Designing a minibinder against a Frankia DUF397 protein

The starting design is a 68-residue minibinder that lays its helix and fourth strand against the target, a DUF397 domain-containing protein from an unclassified Frankia.

Target sequence: MSENRTRTRKPSLAGFNPESVDWRISTFSNGAGGMCVEAGQFDGGVVVRDSTRPTGSVLAFSRAEWAAFIDGIENGEMRF

Starting binder: GEELIFEYNDGNVTMRIYRLNDSTDEENGKYKLEIITKKNIVVFYQDSDDIKLIMKVAPFMVLLLLSQ

Modelled complex:
Amino acid sequence: MSENRTRTRKPSLAGFNPESVDWRISTFSNGAGGMCVEAGQFDGGVVVRDSTRPTGSVLAFSRAEWAAFIDGIENGEMRF
Amino acid sequence: GEELIFEYNDGNVTMRIYRLNDSTDEENGKYKLEIITKKNIVVFYQDSDDIKLIMKVAPFMVLLLLSQ
């Protein structure tokens, strides 16, 4: 019996303009290495990049994927 | 199927990266990232061919999940 959540869809990157994204840098960034990860909303989902390569490729996450991830961080044990 | 190409497990979290059956198959994407914590199983599919970016982002996502 297969589950109905085998794969999540991600935003389309057709015509992607990184200037349209309000990039947020992770608080776990290490100032010594410059290996920072940035994320922002795009096309109903989230895009993620290496802040040291702002014109490089991005990873795309669906809103559902990202919401499940954020729930694990912010709302897990403190939800009643 | 899929081929496991990287796994991290420290007892609190398991993170796995898989190369999917046909890396040129646009329908299935190229990689699967799986993060398993005490509370959650989170699965991501990526059609990016930039494995270096995936390998950089996955640990930060794990660290964010563990910061609770």

Every structure and binding outcome here is a computational prediction, and none comes from an assay.

Along the binder's helix, L53, I54 and V57 gather around target L59, while K56 forms a salt bridge with target D50. Binder F60 rests on target M35 and V37, and binder M61, L64 and L65 meet target F69. On the strand, F44 also touches target F69, and Q46 hydrogen-bonds to the backbone of target A60.

Step 1. What happens with L64I+S67N, near the end of the binder's helix? Result: predicted affinity is lower, and the starting design stays. L64 lay against target F28, F69 and I73, and S67 against target F28. The variant cannot be placed reliably, so its contacts are unknown.

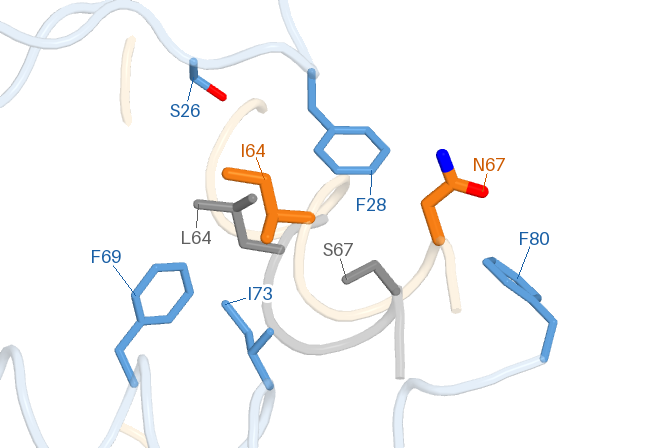
L64I+S67N near target F28, F69 and I73, with old side chains gray, new ones orange and target residues blue. In every panel, a dashed line is a polar contact in that particular model; the text counts only contacts that most of the models share.

Step 2. How do arginines fare in the fourth strand and final loop, as Y45R+Q68R? Result: a predicted loss. Y45 touched target R7, and Q68 met target I73 and E74. Charge repulsion near target R7 is conceivable, but there is no dependable model of the new complex.

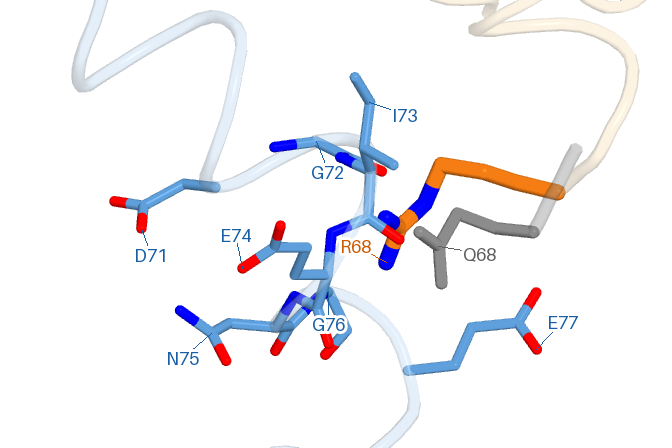
Q68R, laid onto the earlier design's pose, near target I73 and E74.

Step 3. What does D47Q, which removes a charge from a binder loop, do? Result: it comes out behind in the prediction. D47 only grazed target K10 and the variant's placement is uncertain, so the contacts offer little explanation.

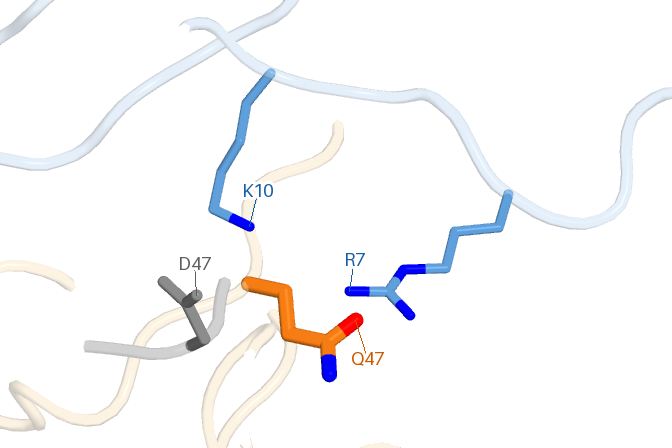
D47Q, laid onto the earlier design's pose, near target R7 and K10.

Step 4. What about M61I, within the helix? Result: predicted affinity is lower. M61 nestled against target F61 and F69. A flexible methionine may fit those rings better than a branched isoleucine, though no trustworthy pose shows this.

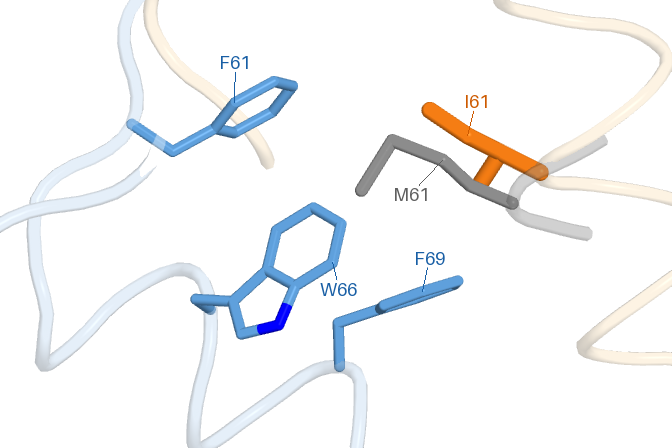
M61I beside target F61, W66 and F69.

Step 5. What follows from P59R, also in the helix? Result: a large predicted gain, making this the best design so far. Neither residue keeps a steady hold on the target. Proline lacks the backbone hydrogen-bond donor that a helix uses, so replacing it may let the helix sit better. Elsewhere, binder V42, L53 and K56 gain contacts with target A68, S57 and V37, respectively.

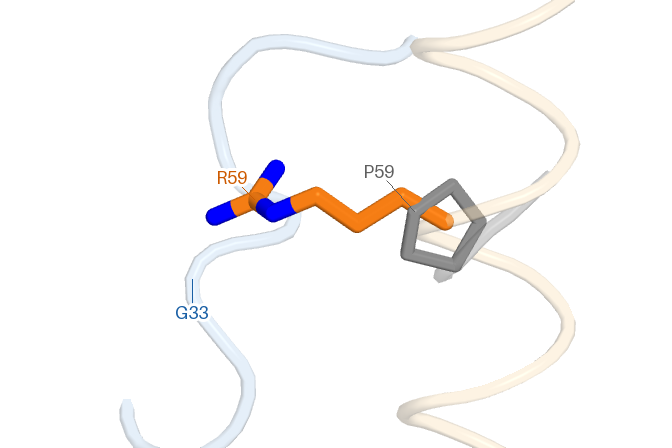
P59R with target G33.

Step 6. How does this design respond to F60Q+Q68L, in the helix and final loop? Result: a predicted loss, so neither is kept. Q60 retains target V37 but gives up target S26, which F60 had come to touch. L68 retains target I73 but loses both packing and a backbone hydrogen bond with target E74. Either replacement could be responsible.

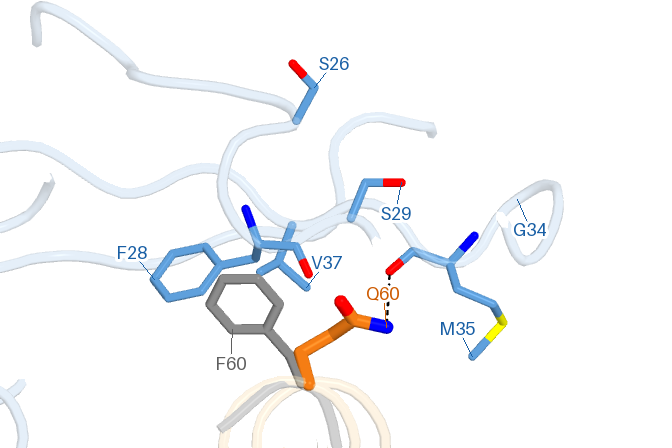
F60Q near target S26, M35 and V37.

Step 7. Does removing a hydroxyl from the first strand, Y8F, matter? Result: predicted affinity is about the same, and Y8 stays. Neither ring has a lasting target contact, although binder L63 now touches target F28.

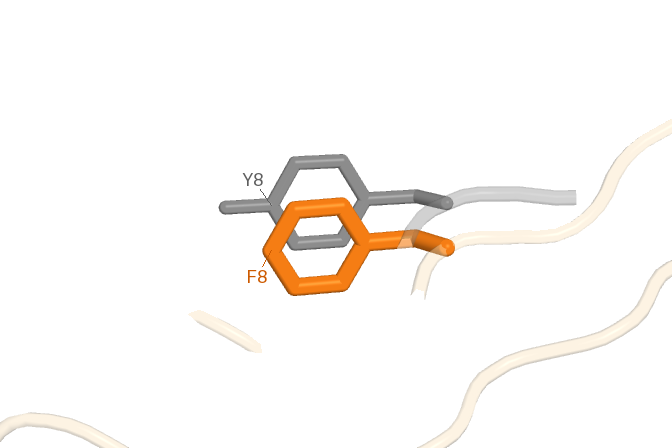
Y8F, with no target residue close enough to draw.

Step 8. What does V43R do on the fourth strand? Result: the prediction is essentially level, and V43 stays. Both side chains merely brush target E65, so the added positive charge apparently finds no firm partner.

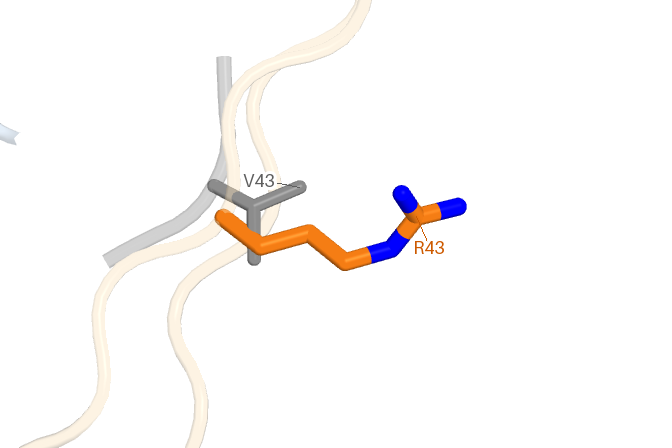
V43R, with no target residue within drawing range.

Step 9. What if two helix leucines turn polar, as L63D+L64Q? Result: little predicted change, and the pair is set aside. L63 skimmed target A32, whereas D63 leans on target F28. Q64 preserves the leucine's contacts with target F28, F69 and I73, which may explain the tolerance.

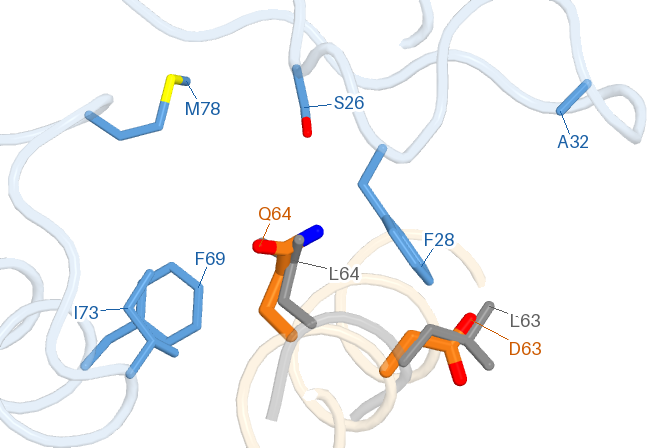
L63D+L64Q among target F28, A32, F69 and I73.

Step 10. How does a ring at the helix's end, S67H, compare? Result: about even in the prediction, so S67 remains. Histidine rests on target F28 as serine did, and its extra bulk reaches no new partner.

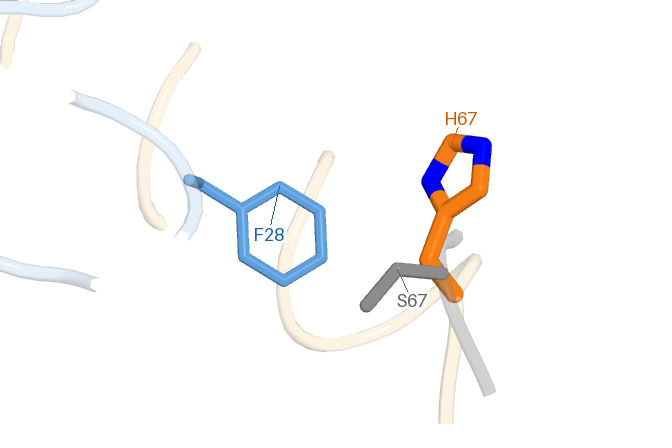
S67H beside target F28.

Step 11. What comes of K56L+F60W, removing a charge and enlarging a ring on the helix? Result: predicted affinity is higher, and both join P59R in the best design so far. L56 still touches target D50 but gives up the salt bridge and target V37. W60 keeps the phenylalanine's contacts with target S26 and V37, adds a hydrogen bond to that serine, and reaches target W66, F69 and M78. The broad indole, with its NH donor, plausibly suits this greasy patch with a polar rim, though the two replacements are not tested separately.

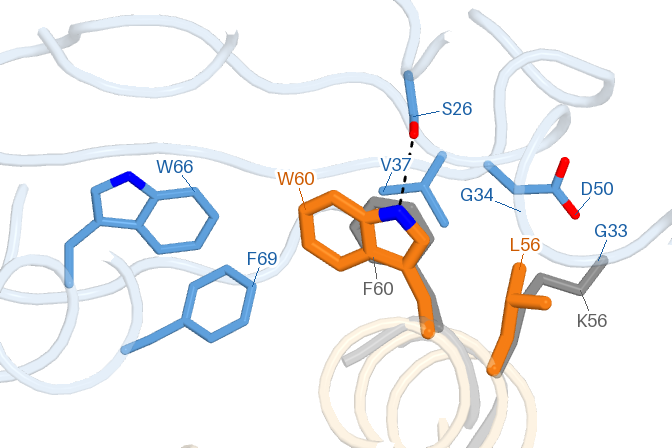
K56L+F60W among target S26, V37, D50, W66 and F69.

Step 12. What if side chains shorten on strand and helix, as Q46N+M61A? Result: a large predicted loss. N46 keeps the contact with target L59 and the hydrogen bond to target A60. A61 touches target F69 and I73 but no longer reaches target F61 or W66, perhaps leaving a cavity. Binder Y45 also loses its backbone hydrogen bond to target E65.

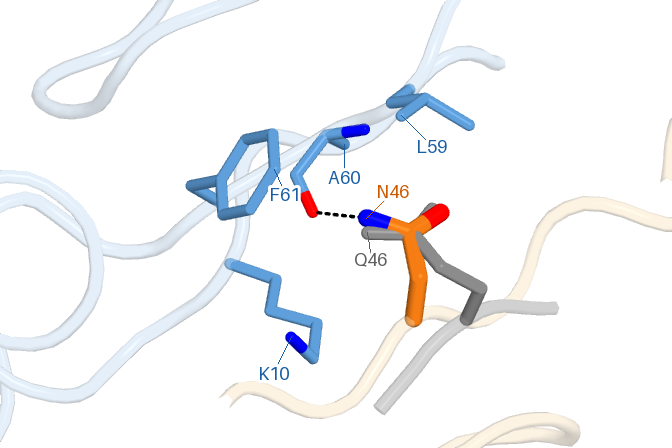
Q46N near target L59, A60 and F61.

Step 13. Where does the helix pair W60S+L64I lead? Result: it comes out far behind in the prediction. Of the tryptophan's partners, S60 keeps only target V37, while I64 loses target F69. Both replacements uncover aromatic surface on the target, a likely source of the cost.

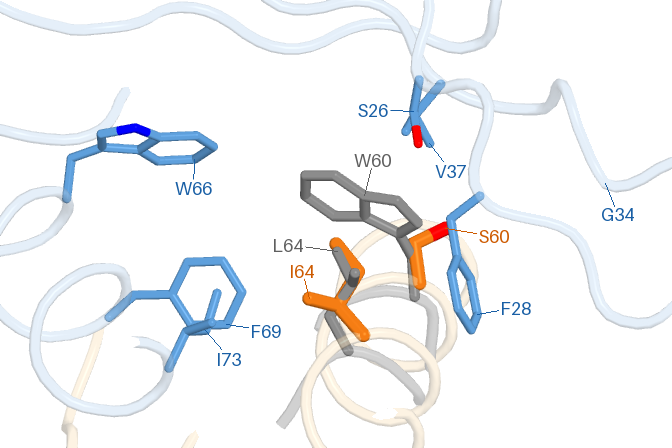
W60S+L64I near target S26, V37, W66 and F69.

Step 14. How do exchanges between hydrophobic residues, I54L+V57M, fare in the helix? Result: predicted affinity is much lower. Both positions still touch target L59, but M57 loses target V48, and the backbone hydrogen bond from binder Y45 to target E65 disappears. Shape appears to matter here as well as hydrophobicity.

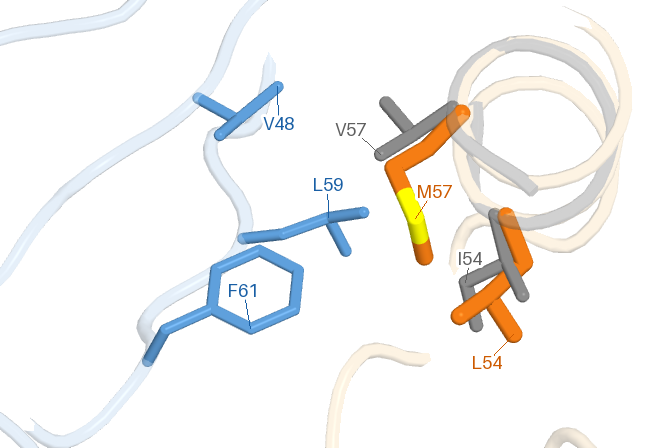
I54L+V57M beside target V48, L59 and F61.

Step 15. What about L53T, early in the helix? Result: a predicted loss. L53 spanned target R49, D50, S57, V58 and L59. Threonine keeps only the last of these and hydrogen-bonds to target R53. That bond seemingly cannot repay the lost packing.

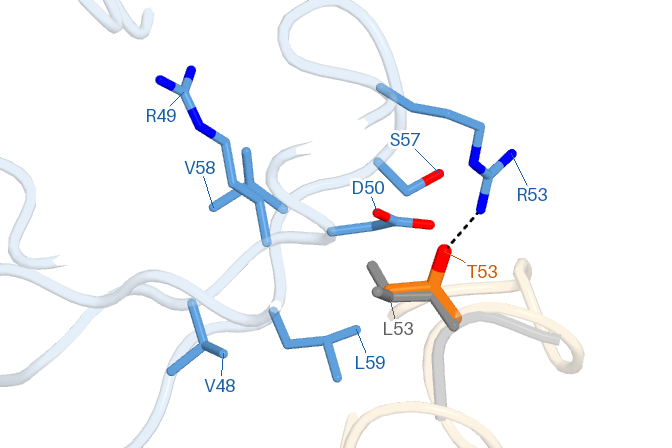
L53T among target R49, D50, R53, V58 and L59.

Step 16. What does the helix make of L56F+M61R? Result: predicted affinity is far lower. L56 touched target D50, and M61 sat against target F61, W66 and F69. Burying a charge among those rings is probably costly, but the variant has no reliable placement and F56 may contribute.

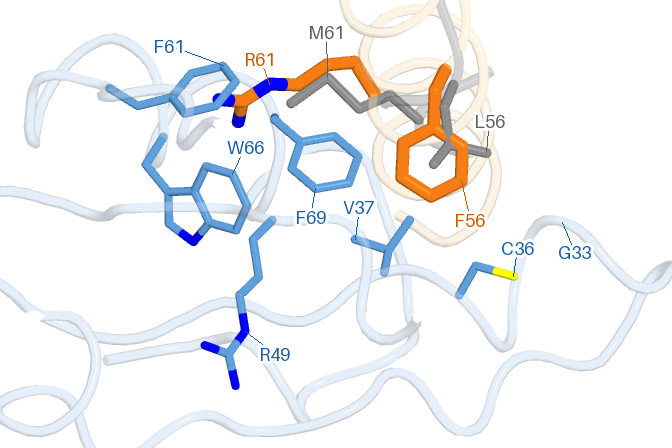
L56F+M61R, laid onto the earlier design's pose, near target C36, F61, W66 and F69.

Step 17. What if the aromatic bulk moves along the helix, through W60V+L63F? Result: a large predicted loss. V60 touches target F28 and V37 but forfeits target S26, W66, F69 and M78. F63 meets only target F28, as L63 did, and apparently cannot compensate.

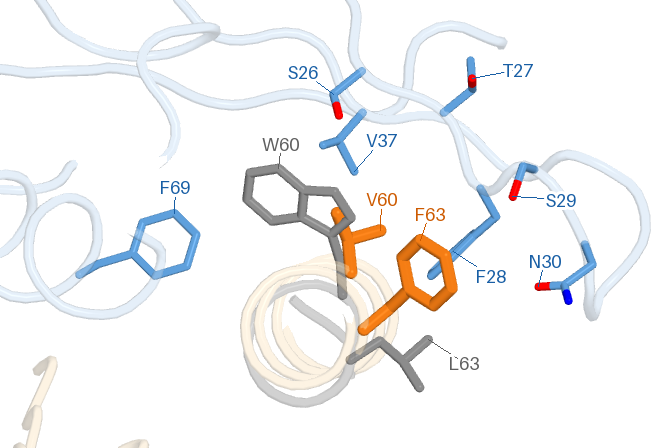
W60V+L63F near target S26, F28, V37 and F69.

Step 18. How does N40F+S67Q, in a loop and at the helix's end, turn out? Result: predicted affinity is roughly unchanged, and neither is adopted. F40 settles on target G72, which N40 hardly reached, and Q67 stays on target F28. Contacts gained and lost elsewhere may cancel.

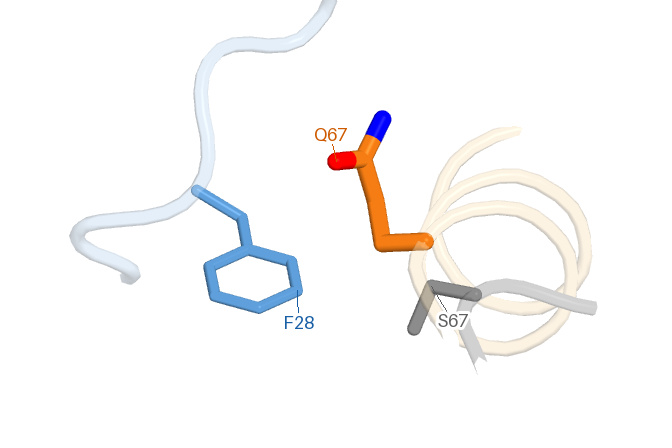
S67Q beside target F28.

Step 19. What happens with V42F+D47Q, on the fourth strand and the following loop? Result: it comes out ahead in the prediction, and both are kept. V42 touched target F69, while F42 covers target A68 as well, and binder F44 regains target F69. Neither residue at binder position 47 holds a steady contact. Since D47Q alone gave a predicted loss in step 3, the larger ring is the likelier cause, although that comparison used an earlier design.

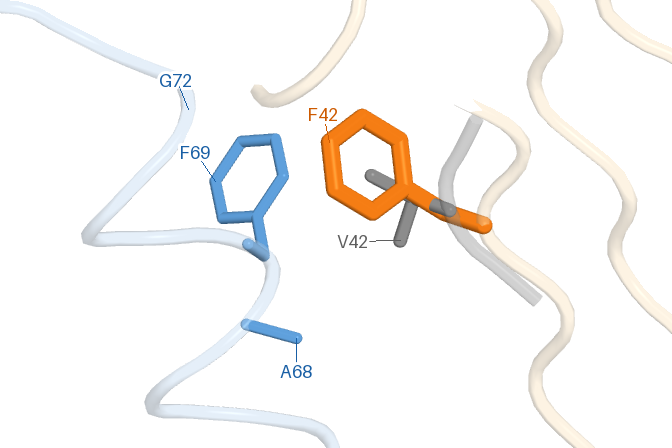
V42F beside target A68, F69 and G72.

The best design overall carries V42F+D47Q+K56L+P59R+F60W. Its predicted affinity is far higher than the starting design's, and its interface is modelled with confidence.

Final binder: GEELIFEYNDGNVTMRIYRLNDSTDEENGKYKLEIITKKNIFVFYQQSDDIKLIMLVARWMVLLLLSQ

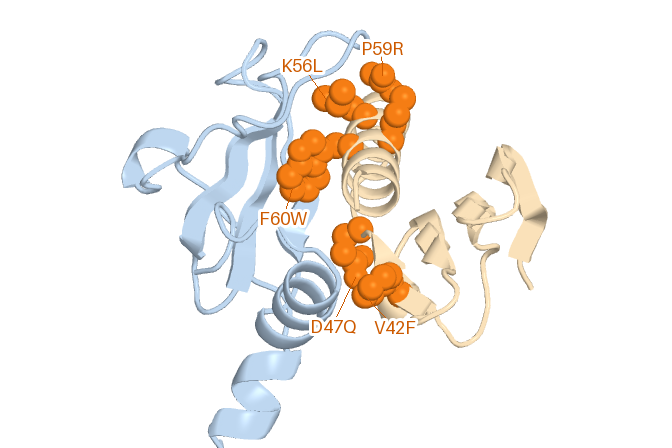
The whole final complex, with the target pale blue, the binder pale orange and side chains that differ from the start as orange spheres.

What, then, does this target want? The predictions favor a helix with a closely fitted hydrophobic face, and arginine over proline at binder position 59. Binder L53, I54 and V57 cover target L59, while the long, flexible M61 meets target F61 and F69. At binder position 60 they favor tryptophan, introduced together with L56, which hydrogen-bonds to target S26 and reaches target W66 and M78. On the strand, aromatic F42 and F44 cover target F69, and Q46 bonds to the backbone of target A60. Binder L64 and L65 extend the packing to target I73, although position 64 tolerates glutamine alongside D63, and position 67 accepts histidine or glutamine in the combinations tried.

The predictions disfavor threonine at binder position 53 and isoleucine at 61. With less certainty about individual causes, they also disfavor variants that shrink position 60, put alanine or arginine at 61, put isoleucine at 64, or reshape 54 and 57 together.